# Side-chain replacements in a minibinder against bacteriohemerythrin

The target, an archaeal bacteriohemerythrin or possibly one domain of it: MSVRIVEIDEQHKGWLELVNYLYHSMRDGRSQEALALALKEMVDYSNNHFATEERLMKKYHYPHLELHRNEHESFRAKVRGYVENYNKENMVLAMDVVQFMSTWILNHIRTVDKGYSNYLIDKGIIRR

The starting binder, 63 residues long: MTLEEAKAAFRRAARSGDEAAARVALLIMRRAARGRIDPETRRYFEEGERRFGFSLRDFLPLQ

Modelled complex:
């Protein structure tokens, strides 16, 4: 079992835990500071996760690395737009950001599993 | 967010009495510690319990 595959899986699990905690914190009498902390953490977490993916894809010469870089940059640009338009009076927009990030990450995880994991199997780097 | 940044955010929230921000800061601290919580970091969770009544169980199931 590749340690690098385990690292990606653990980061996906951590992302879902963060979303659950953010949801509970926002339900329970949210402050603007709590929202700002949560949004910043979600941005930092996604950037760290994307860096891990790109590093491993480059290491193993994954032919679709640039496609994934483009998707990662598109996500970063969209989240940056949300953060820039954030205002302390609109908690509904904050929940929309959380929903967006959750949906995007789950679809991205499926794409990585379908594309990158199959590539590693085809190259004999990991076993099915 | 680094562990040190999350600690600073918790201290700021505690000073202002912002219970929600304090809770989020502790969640970030637990994640930044990656499941290993040294005694200094544990004192922050204990402070949240003392100041705001947070249940340590909200943070312990991952330990």
């Amino acid at each position: 079992m590749s340690v690098r595959i385990v690292e990606i899986d653990e980061q996906h699990k951590g992302w879902l835990e963060l979303v659950n905690y953010l949801y509970h914190s926002m339900r329970d009498g949210r402050s603007q500071e709590a929202l700002a902390l949560a949004l910043k953490e979600m941005v930092d977490y996604s950037n760290n996760h994307f860096a891990t993916e790109e590093r491993l894809m480059k290491k193993y010469h994954y032919p679709h690395l640039e496609l994934h870089r483009n998707e990662h940059e598109s996500f970063r640009a969209k989240v940056r737009g949300y953060v820039e338009n954030y205002n302390k009076e609109n908690m509904v927009l904050a929940m929309d950001v959380v929903q967006f990030m959750s949906t995007w990450i789950l679809n991205h995880i499926r794409t990585v599993d379908k594309g990158y994991s199959n590539y590693l199997i085809d190259k004999g780097i990991i076993r099915r | 967010m680094t562990l040190e940044e999350a600690k600073a955010a918790f201290r700021r929230a505690a000073r202002s009495g912002d219970e929600a921000a304090a809770r989020v800061a502790l969640l970030i601290m637990r994640r930044a510690a990656r499941g290993r919580i040294d005694p200094e970091t544990r004192r922050y969770f204990e402070e949240g319990e003392r100041r705001f009544g947070f249940s340590l169980r909200d943070f312990l199931p991952l330990q």

The site is mostly helical. The target's Leu18, Tyr21, Ala34, Leu37, Ala38 and Tyr45 offer a largely hydrophobic surface, accompanied by acidic Glu17, Glu33, Glu41 and Asp44. The binder meets it mainly with its second helix.

All structures and effects described here are computed, not measured. Each candidate is built from and compared with the reference, the best design so far.

## p.Met1Tyr and p.Leu62Val

With p.Met1Tyr and p.Leu62Val, the candidate is a poorer predicted binder. The binder's Met1 rests against target Leu37 and makes backbone hydrogen bonds to Glu41 and Asp44, while its Leu62 has no steady partner. Losing flexible methionine is the likelier cause, but the candidate's placement is uncertain and neither change is isolated.

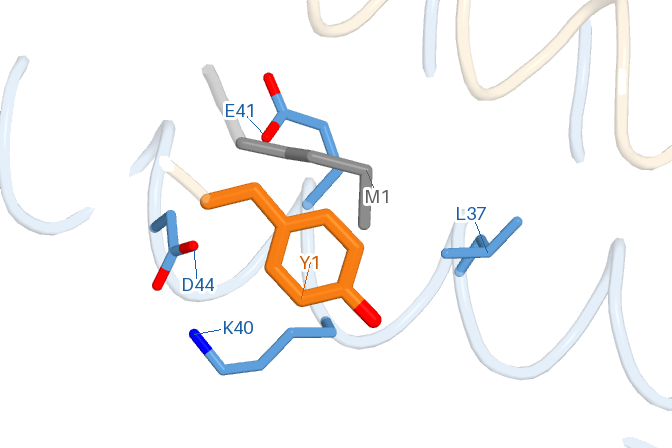
Replacement p.Met1Tyr, old side chain gray and new orange, with target Leu37, Lys40, Glu41 and Asp44 in blue. Here and below, any dashes link polar atoms that lie close in one sampled model; the discussion ignores those that don't recur across predictions.

## p.Ala21Ile and p.Leu62Met

Predicted affinity is far lower with p.Ala21Ile and p.Leu62Met. Ala21, on the binder's second helix, sits against target Glu33 and Ala34, where branched isoleucine may not fit. No reliable arrangement emerges to confirm this or to exclude an effect from binder loop position 62.

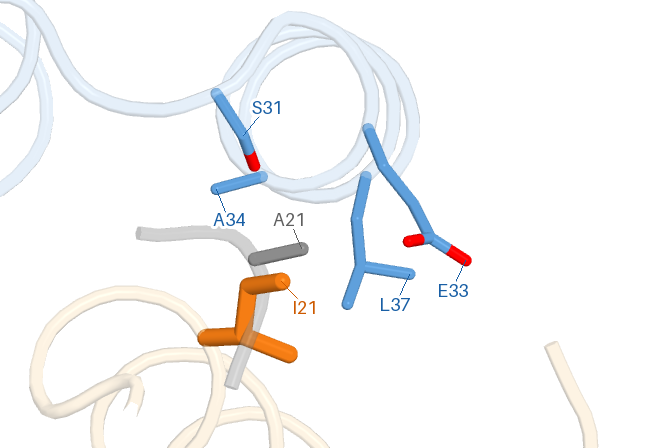
Replacement p.Ala21Ile beside target Ser31, Glu33, Ala34 and Leu37.

## p.Val24Leu and p.Arg31Leu

The pair p.Val24Leu and p.Arg31Leu comes out ahead in the prediction and is carried forward. At binder position 24, leucine keeps valine's contacts with target Ala34, Leu37 and Ala38 and also reaches Tyr21. Farther along the helix, Leu31 retains target Tyr45 but gives up arginine's contact with Leu18.

The binder's Met1 now also leans on target Glu41, and its Glu5 approaches the similarly charged Asp44. Fuller coverage of the hydrophobic surface could explain the gain, though neither replacement can take sole credit.

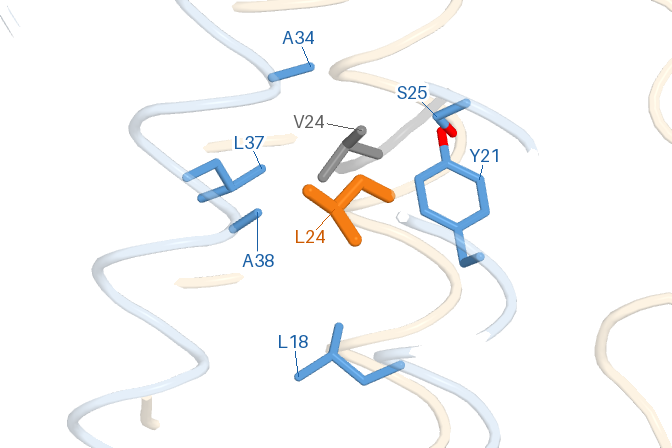
Replacement p.Val24Leu among target Tyr21, Ala34, Leu37 and Ala38.

## p.Arg23Phe and p.Leu27Thr

Together, p.Arg23Phe and p.Leu27Thr have a strongly negative predicted effect. In the reference, both helix positions touch target Tyr21, and Leu27 also covers target Glu17 and Leu18. Smaller, more polar threonine might leave that patch exposed, but the new contacts are unresolved and phenylalanine could contribute.

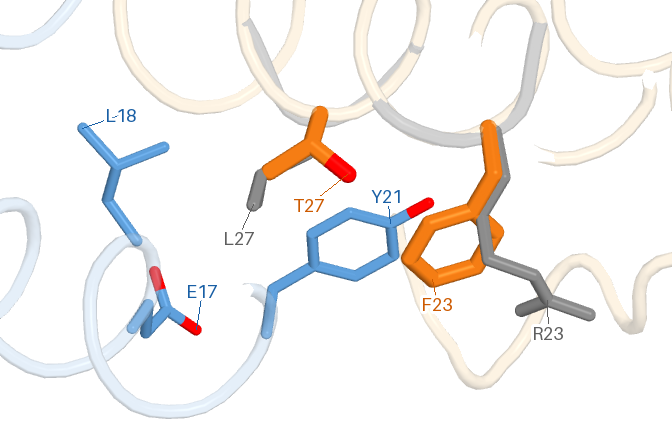
Replacements p.Arg23Phe and p.Leu27Thr overlaid on the reference pose, with target Glu17, Leu18 and Tyr21.

## p.Leu24Val and p.Arg30Met

Predicted affinity is essentially unchanged by p.Leu24Val and p.Arg30Met, so the reference stays. Valine loses target Tyr21 and Ala38 but picks up Leu22, while methionine forfeits the salt bridge to target Glu17. Among other shifts, binder Leu60 gains a backbone hydrogen bond to target Tyr21. Either gains offset losses, or that salt bridge matters little here.

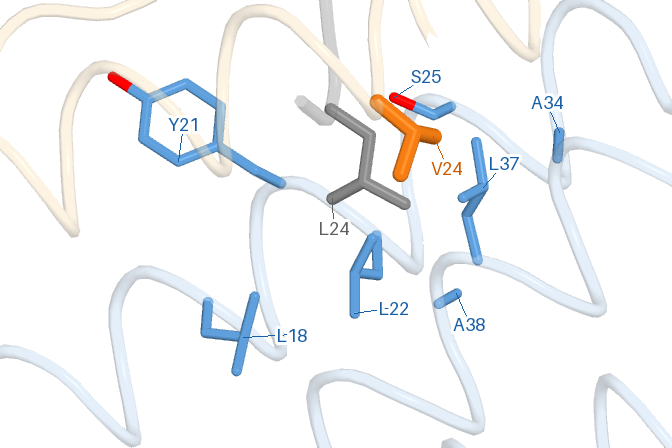
Replacement p.Leu24Val with target Tyr21, Leu22, Ala34, Leu37 and Ala38.

## p.Asp18Leu

On its own, p.Asp18Leu makes a much poorer predicted binder. Asp18, in a binder loop, hydrogen-bonds to target Ser31. Leucine's side chain cannot do so, and the candidate has no well-defined position on the target, suggesting that this polar contact helps anchor it.

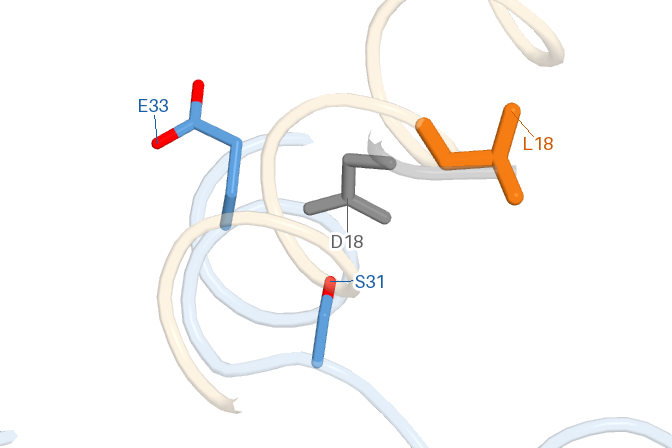
Replacement p.Asp18Leu overlaid on the reference pose, near target Ser31 and Glu33.

## p.Leu27Arg

The p.Leu27Arg candidate falls far behind in the prediction. Binder Leu27 lies against target Glu17, Leu18 and Tyr21. Arginine could in principle pair with the glutamate, but no dependable complex appears. This patch probably prefers a hydrophobic cover to a charged group.

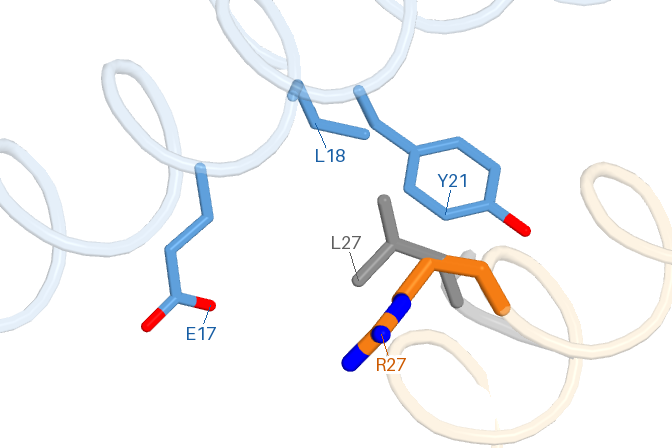
Replacement p.Leu27Arg facing target Glu17, Leu18 and Tyr21.

## p.Leu24Phe

With p.Leu24Phe, predicted affinity drops sharply. The binder's Leu24 nestles among target Tyr21, Ala34, Leu37 and Ala38. Phenylalanine is hydrophobic too, so shape is the likely problem: its rigid ring may be too broad, although its actual placement is uncertain.

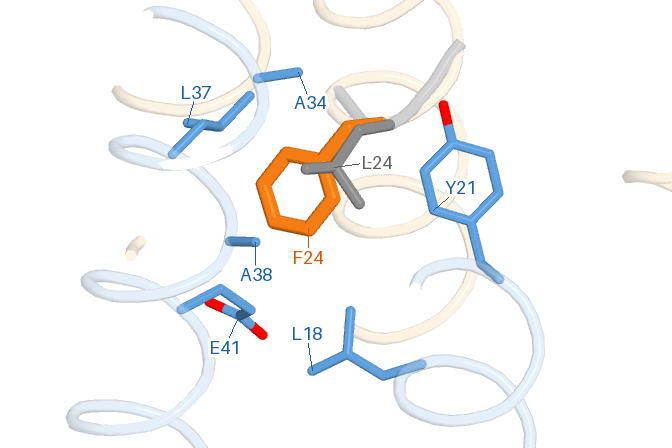
Replacement p.Leu24Phe overlaid on the reference pose, amid target Tyr21, Ala34, Leu37 and Ala38.

## p.Leu24Met

The predicted effect of p.Leu24Met is positive, and this candidate becomes the reference. Methionine keeps target Tyr21, Ala34 and Ala38, though not Leu37. Binder Glu5 no longer sits close to target Asp44, and binder Met1 stops leaning on Glu41.

Added contacts do not explain the gain. A flexible, unbranched chain may fit more comfortably than leucine or phenylalanine, and reduced charge repulsion could help.

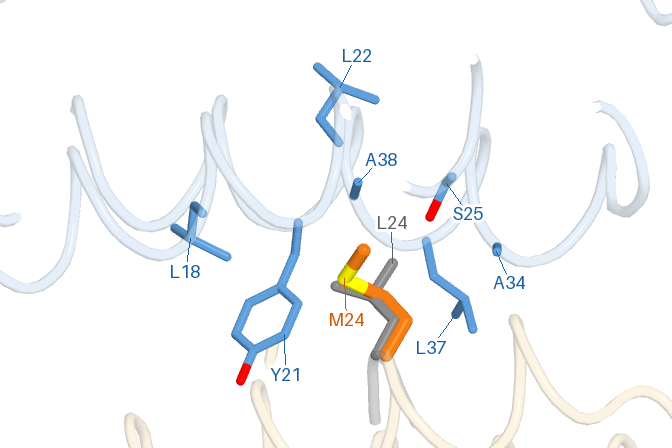
Replacement p.Leu24Met with target Tyr21, Ala34, Leu37 and Ala38.

## p.Ala9Phe and p.Arg23Asn

Combining p.Ala9Phe and p.Arg23Asn gives a far poorer predicted binder. Ala9, on the binder's first helix, touches target Leu37, whereas its Arg23 only grazes target Tyr21. Crowding by the new ring is plausible, but there is no trustworthy geometry, and the two effects cannot be separated.

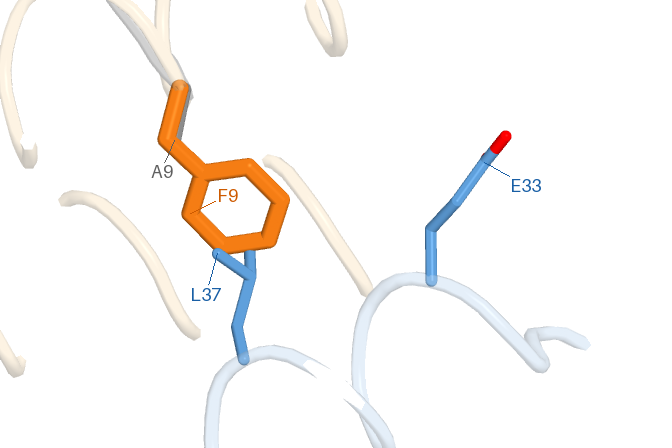
Replacement p.Ala9Phe overlaid on the reference pose, beside target Glu33 and Leu37.

## p.Asp18Tyr and p.Ala20Trp

The prediction puts p.Asp18Tyr with p.Ala20Trp far behind. Binder Asp18 bonds to target Ser31 despite the nearby negative charge of Glu33, and binder Ala20 just brushes Ser31 and Ala34. Two large aromatics may disrupt the bond and crowd this corner, though where they settle is unclear.

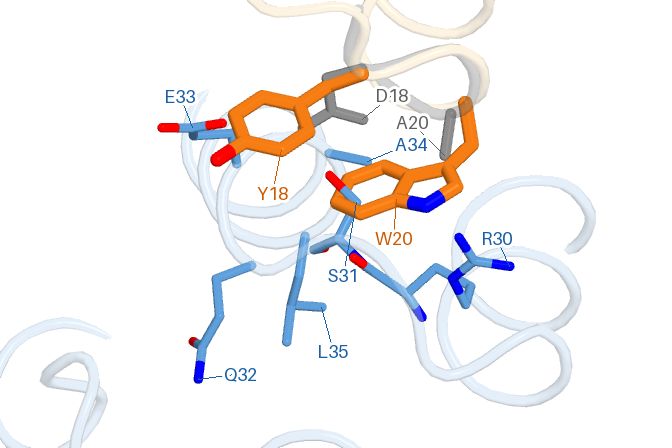
Replacements p.Asp18Tyr and p.Ala20Trp overlaid on the reference pose, near target Ser31, Glu33 and Ala34.

## p.Arg30Glu and p.Leu31Met

Predicted affinity is much lower after p.Arg30Glu and p.Leu31Met. In the reference, binder Arg30 pairs with target Glu17, and binder Leu31 now touches Gly14, Leu18 and Tyr45. An earlier candidate tolerates neutral methionine at position 30, so repulsion from Glu17 seems likelier than mere loss of the bridge. The new arrangement is unresolved, however, and Met31 may share responsibility.

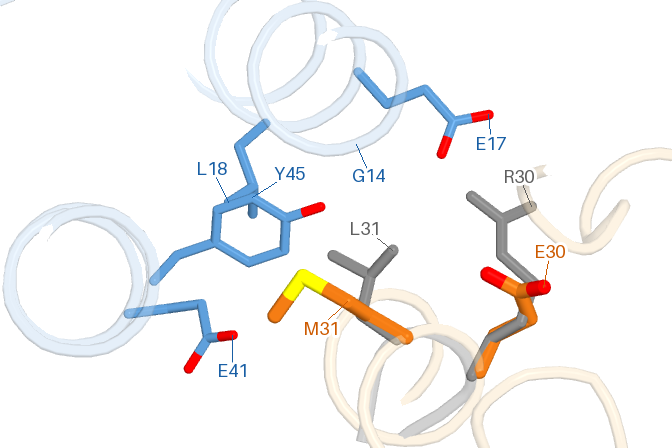
Replacements p.Arg30Glu and p.Leu31Met overlaid on the reference pose, with target Gly14, Glu17, Leu18 and Tyr45.

## p.Asp18Asn and p.Ile28Glu

A large negative predicted effect follows p.Asp18Asn and p.Ile28Glu. Ile28, on the binder's second helix, lies against target Leu37 and Glu41, so glutamate would put a charge beside both a hydrocarbon and another acid. Asparagine could still bond to target Ser31, but the complex is too uncertain to tell.

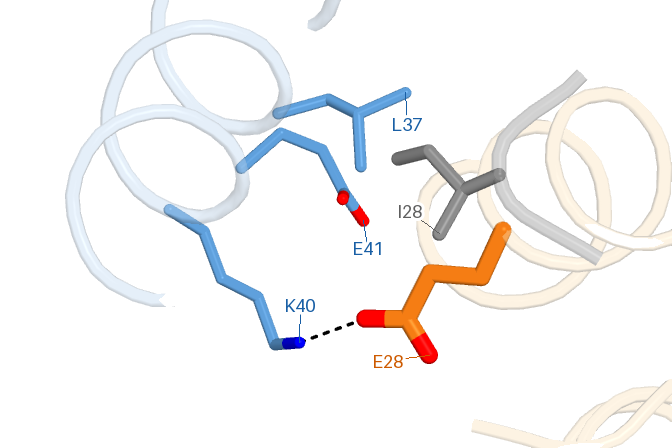
Replacement p.Ile28Glu beside target Leu37, Lys40 and Glu41.

## p.Asp18Tyr and p.Leu31Arg

The candidate carrying p.Asp18Tyr and p.Leu31Arg is a much poorer predicted binder. It alters both the loop contact with target Ser31 and the helix contact with target Gly14, Leu18 and Tyr45, and cannot be placed reliably. Every candidate lacking the binder's Asp18 has fared badly, which casts suspicion on the tyrosine.

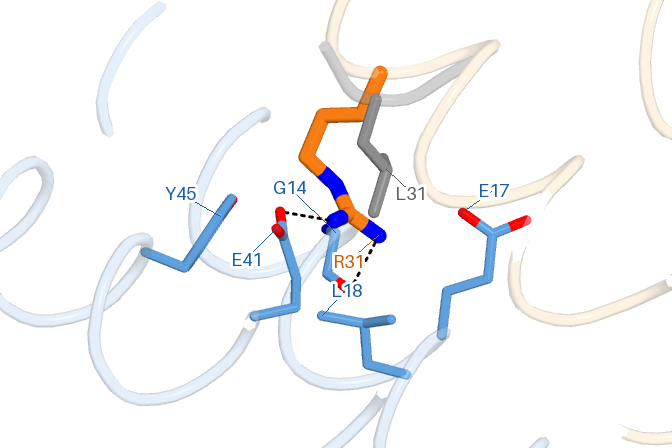
Replacement p.Leu31Arg with target Gly14, Glu17, Leu18, Glu41 and Tyr45.

## p.Leu27Phe and p.Leu31Arg

Predicted affinity is higher with p.Leu27Phe and p.Leu31Arg, and both enter the reference. Phenylalanine keeps target Leu18 and Tyr21 and extends to Glu17. Arginine still lies along target Leu18 and Tyr45, while adding salt bridges to Glu17 and Glu41 and a hydrogen bond to the backbone of Gly14.

Arginine's hydrocarbon stem and charged tip seem well suited to this mixed surface, although binder Glu5 again nears target Asp44. The starting binder's Arg31 lacks these polar contacts, so its neighbors probably matter, and the gain belongs to the pair.

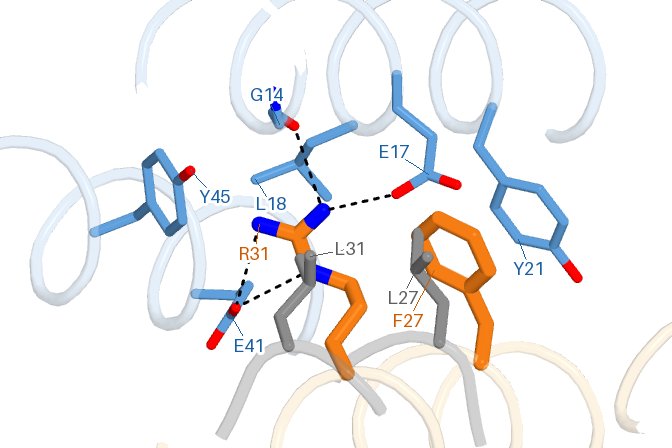
Replacements p.Leu27Phe and p.Leu31Arg with target Gly14, Glu17, Leu18, Tyr21, Glu41 and Tyr45.

## p.Ala21Asn and p.Arg31Gln

With p.Ala21Asn and p.Arg31Gln, the candidate comes out far behind in the prediction. Neutral glutamine cannot reproduce arginine's salt bridges to target Glu17 and Glu41, and asparagine adds bulk where alanine meets target Glu33 and Ala34. Either could matter, as the new contacts remain undetermined.

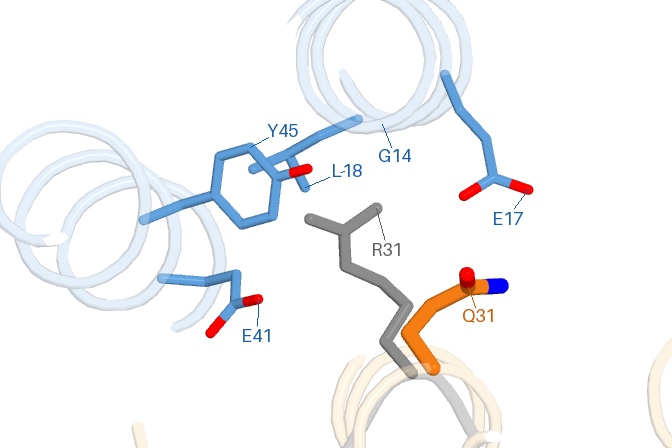
Replacement p.Arg31Gln overlaid on the reference pose, with target Gly14, Glu17, Glu41 and Tyr45.

## The final design and what the target wants

The best design overall: MTLEEAKAAFRRAARSGDEAAARMALFIMRRAARGRIDPETRRYFEEGERRFGFSLRDFLPLQ

It differs from the start by p.Val24Met and p.Leu27Phe, with position 31 back at arginine. It is a far better predicted binder than the start, and its interface is modelled with confidence.

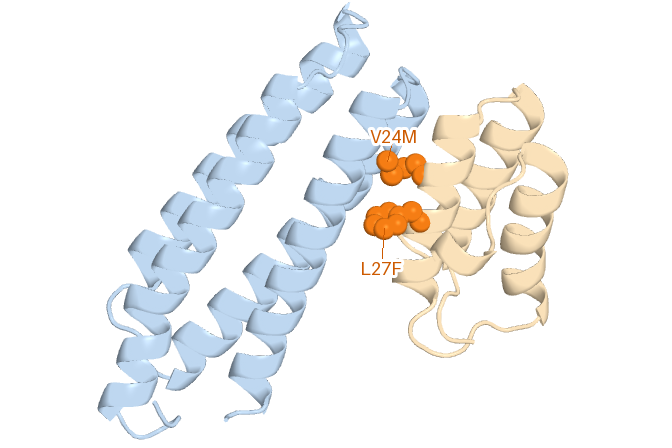
The final complex, target pale blue and binder pale orange, with side chains that differ from the start as orange spheres.

The predictions favor a hydrophobic face on the binder's second helix: flexible Met24 against target Tyr21, Ala34, Leu37 and Ala38, Phe27 over Leu18 and Tyr21, and Ile28 against Leu37. Alongside Phe27, they favor Arg31 bridging target Glu17 and Glu41. Binder Arg30 also pairs with Glu17, though that bridge appears more dispensable.

Around this core, the favored binder keeps Asp18 for target Ser31, Arg12 for target Glu33, Met1 at its tip and small alanines at positions 9 and 21. Single replacements argue against phenylalanine at 24, arginine at 27 and leucine at 18. Paired replacements suggest, less firmly, avoiding acids at 28 and 30 and extra bulk at 9, 20 and 21.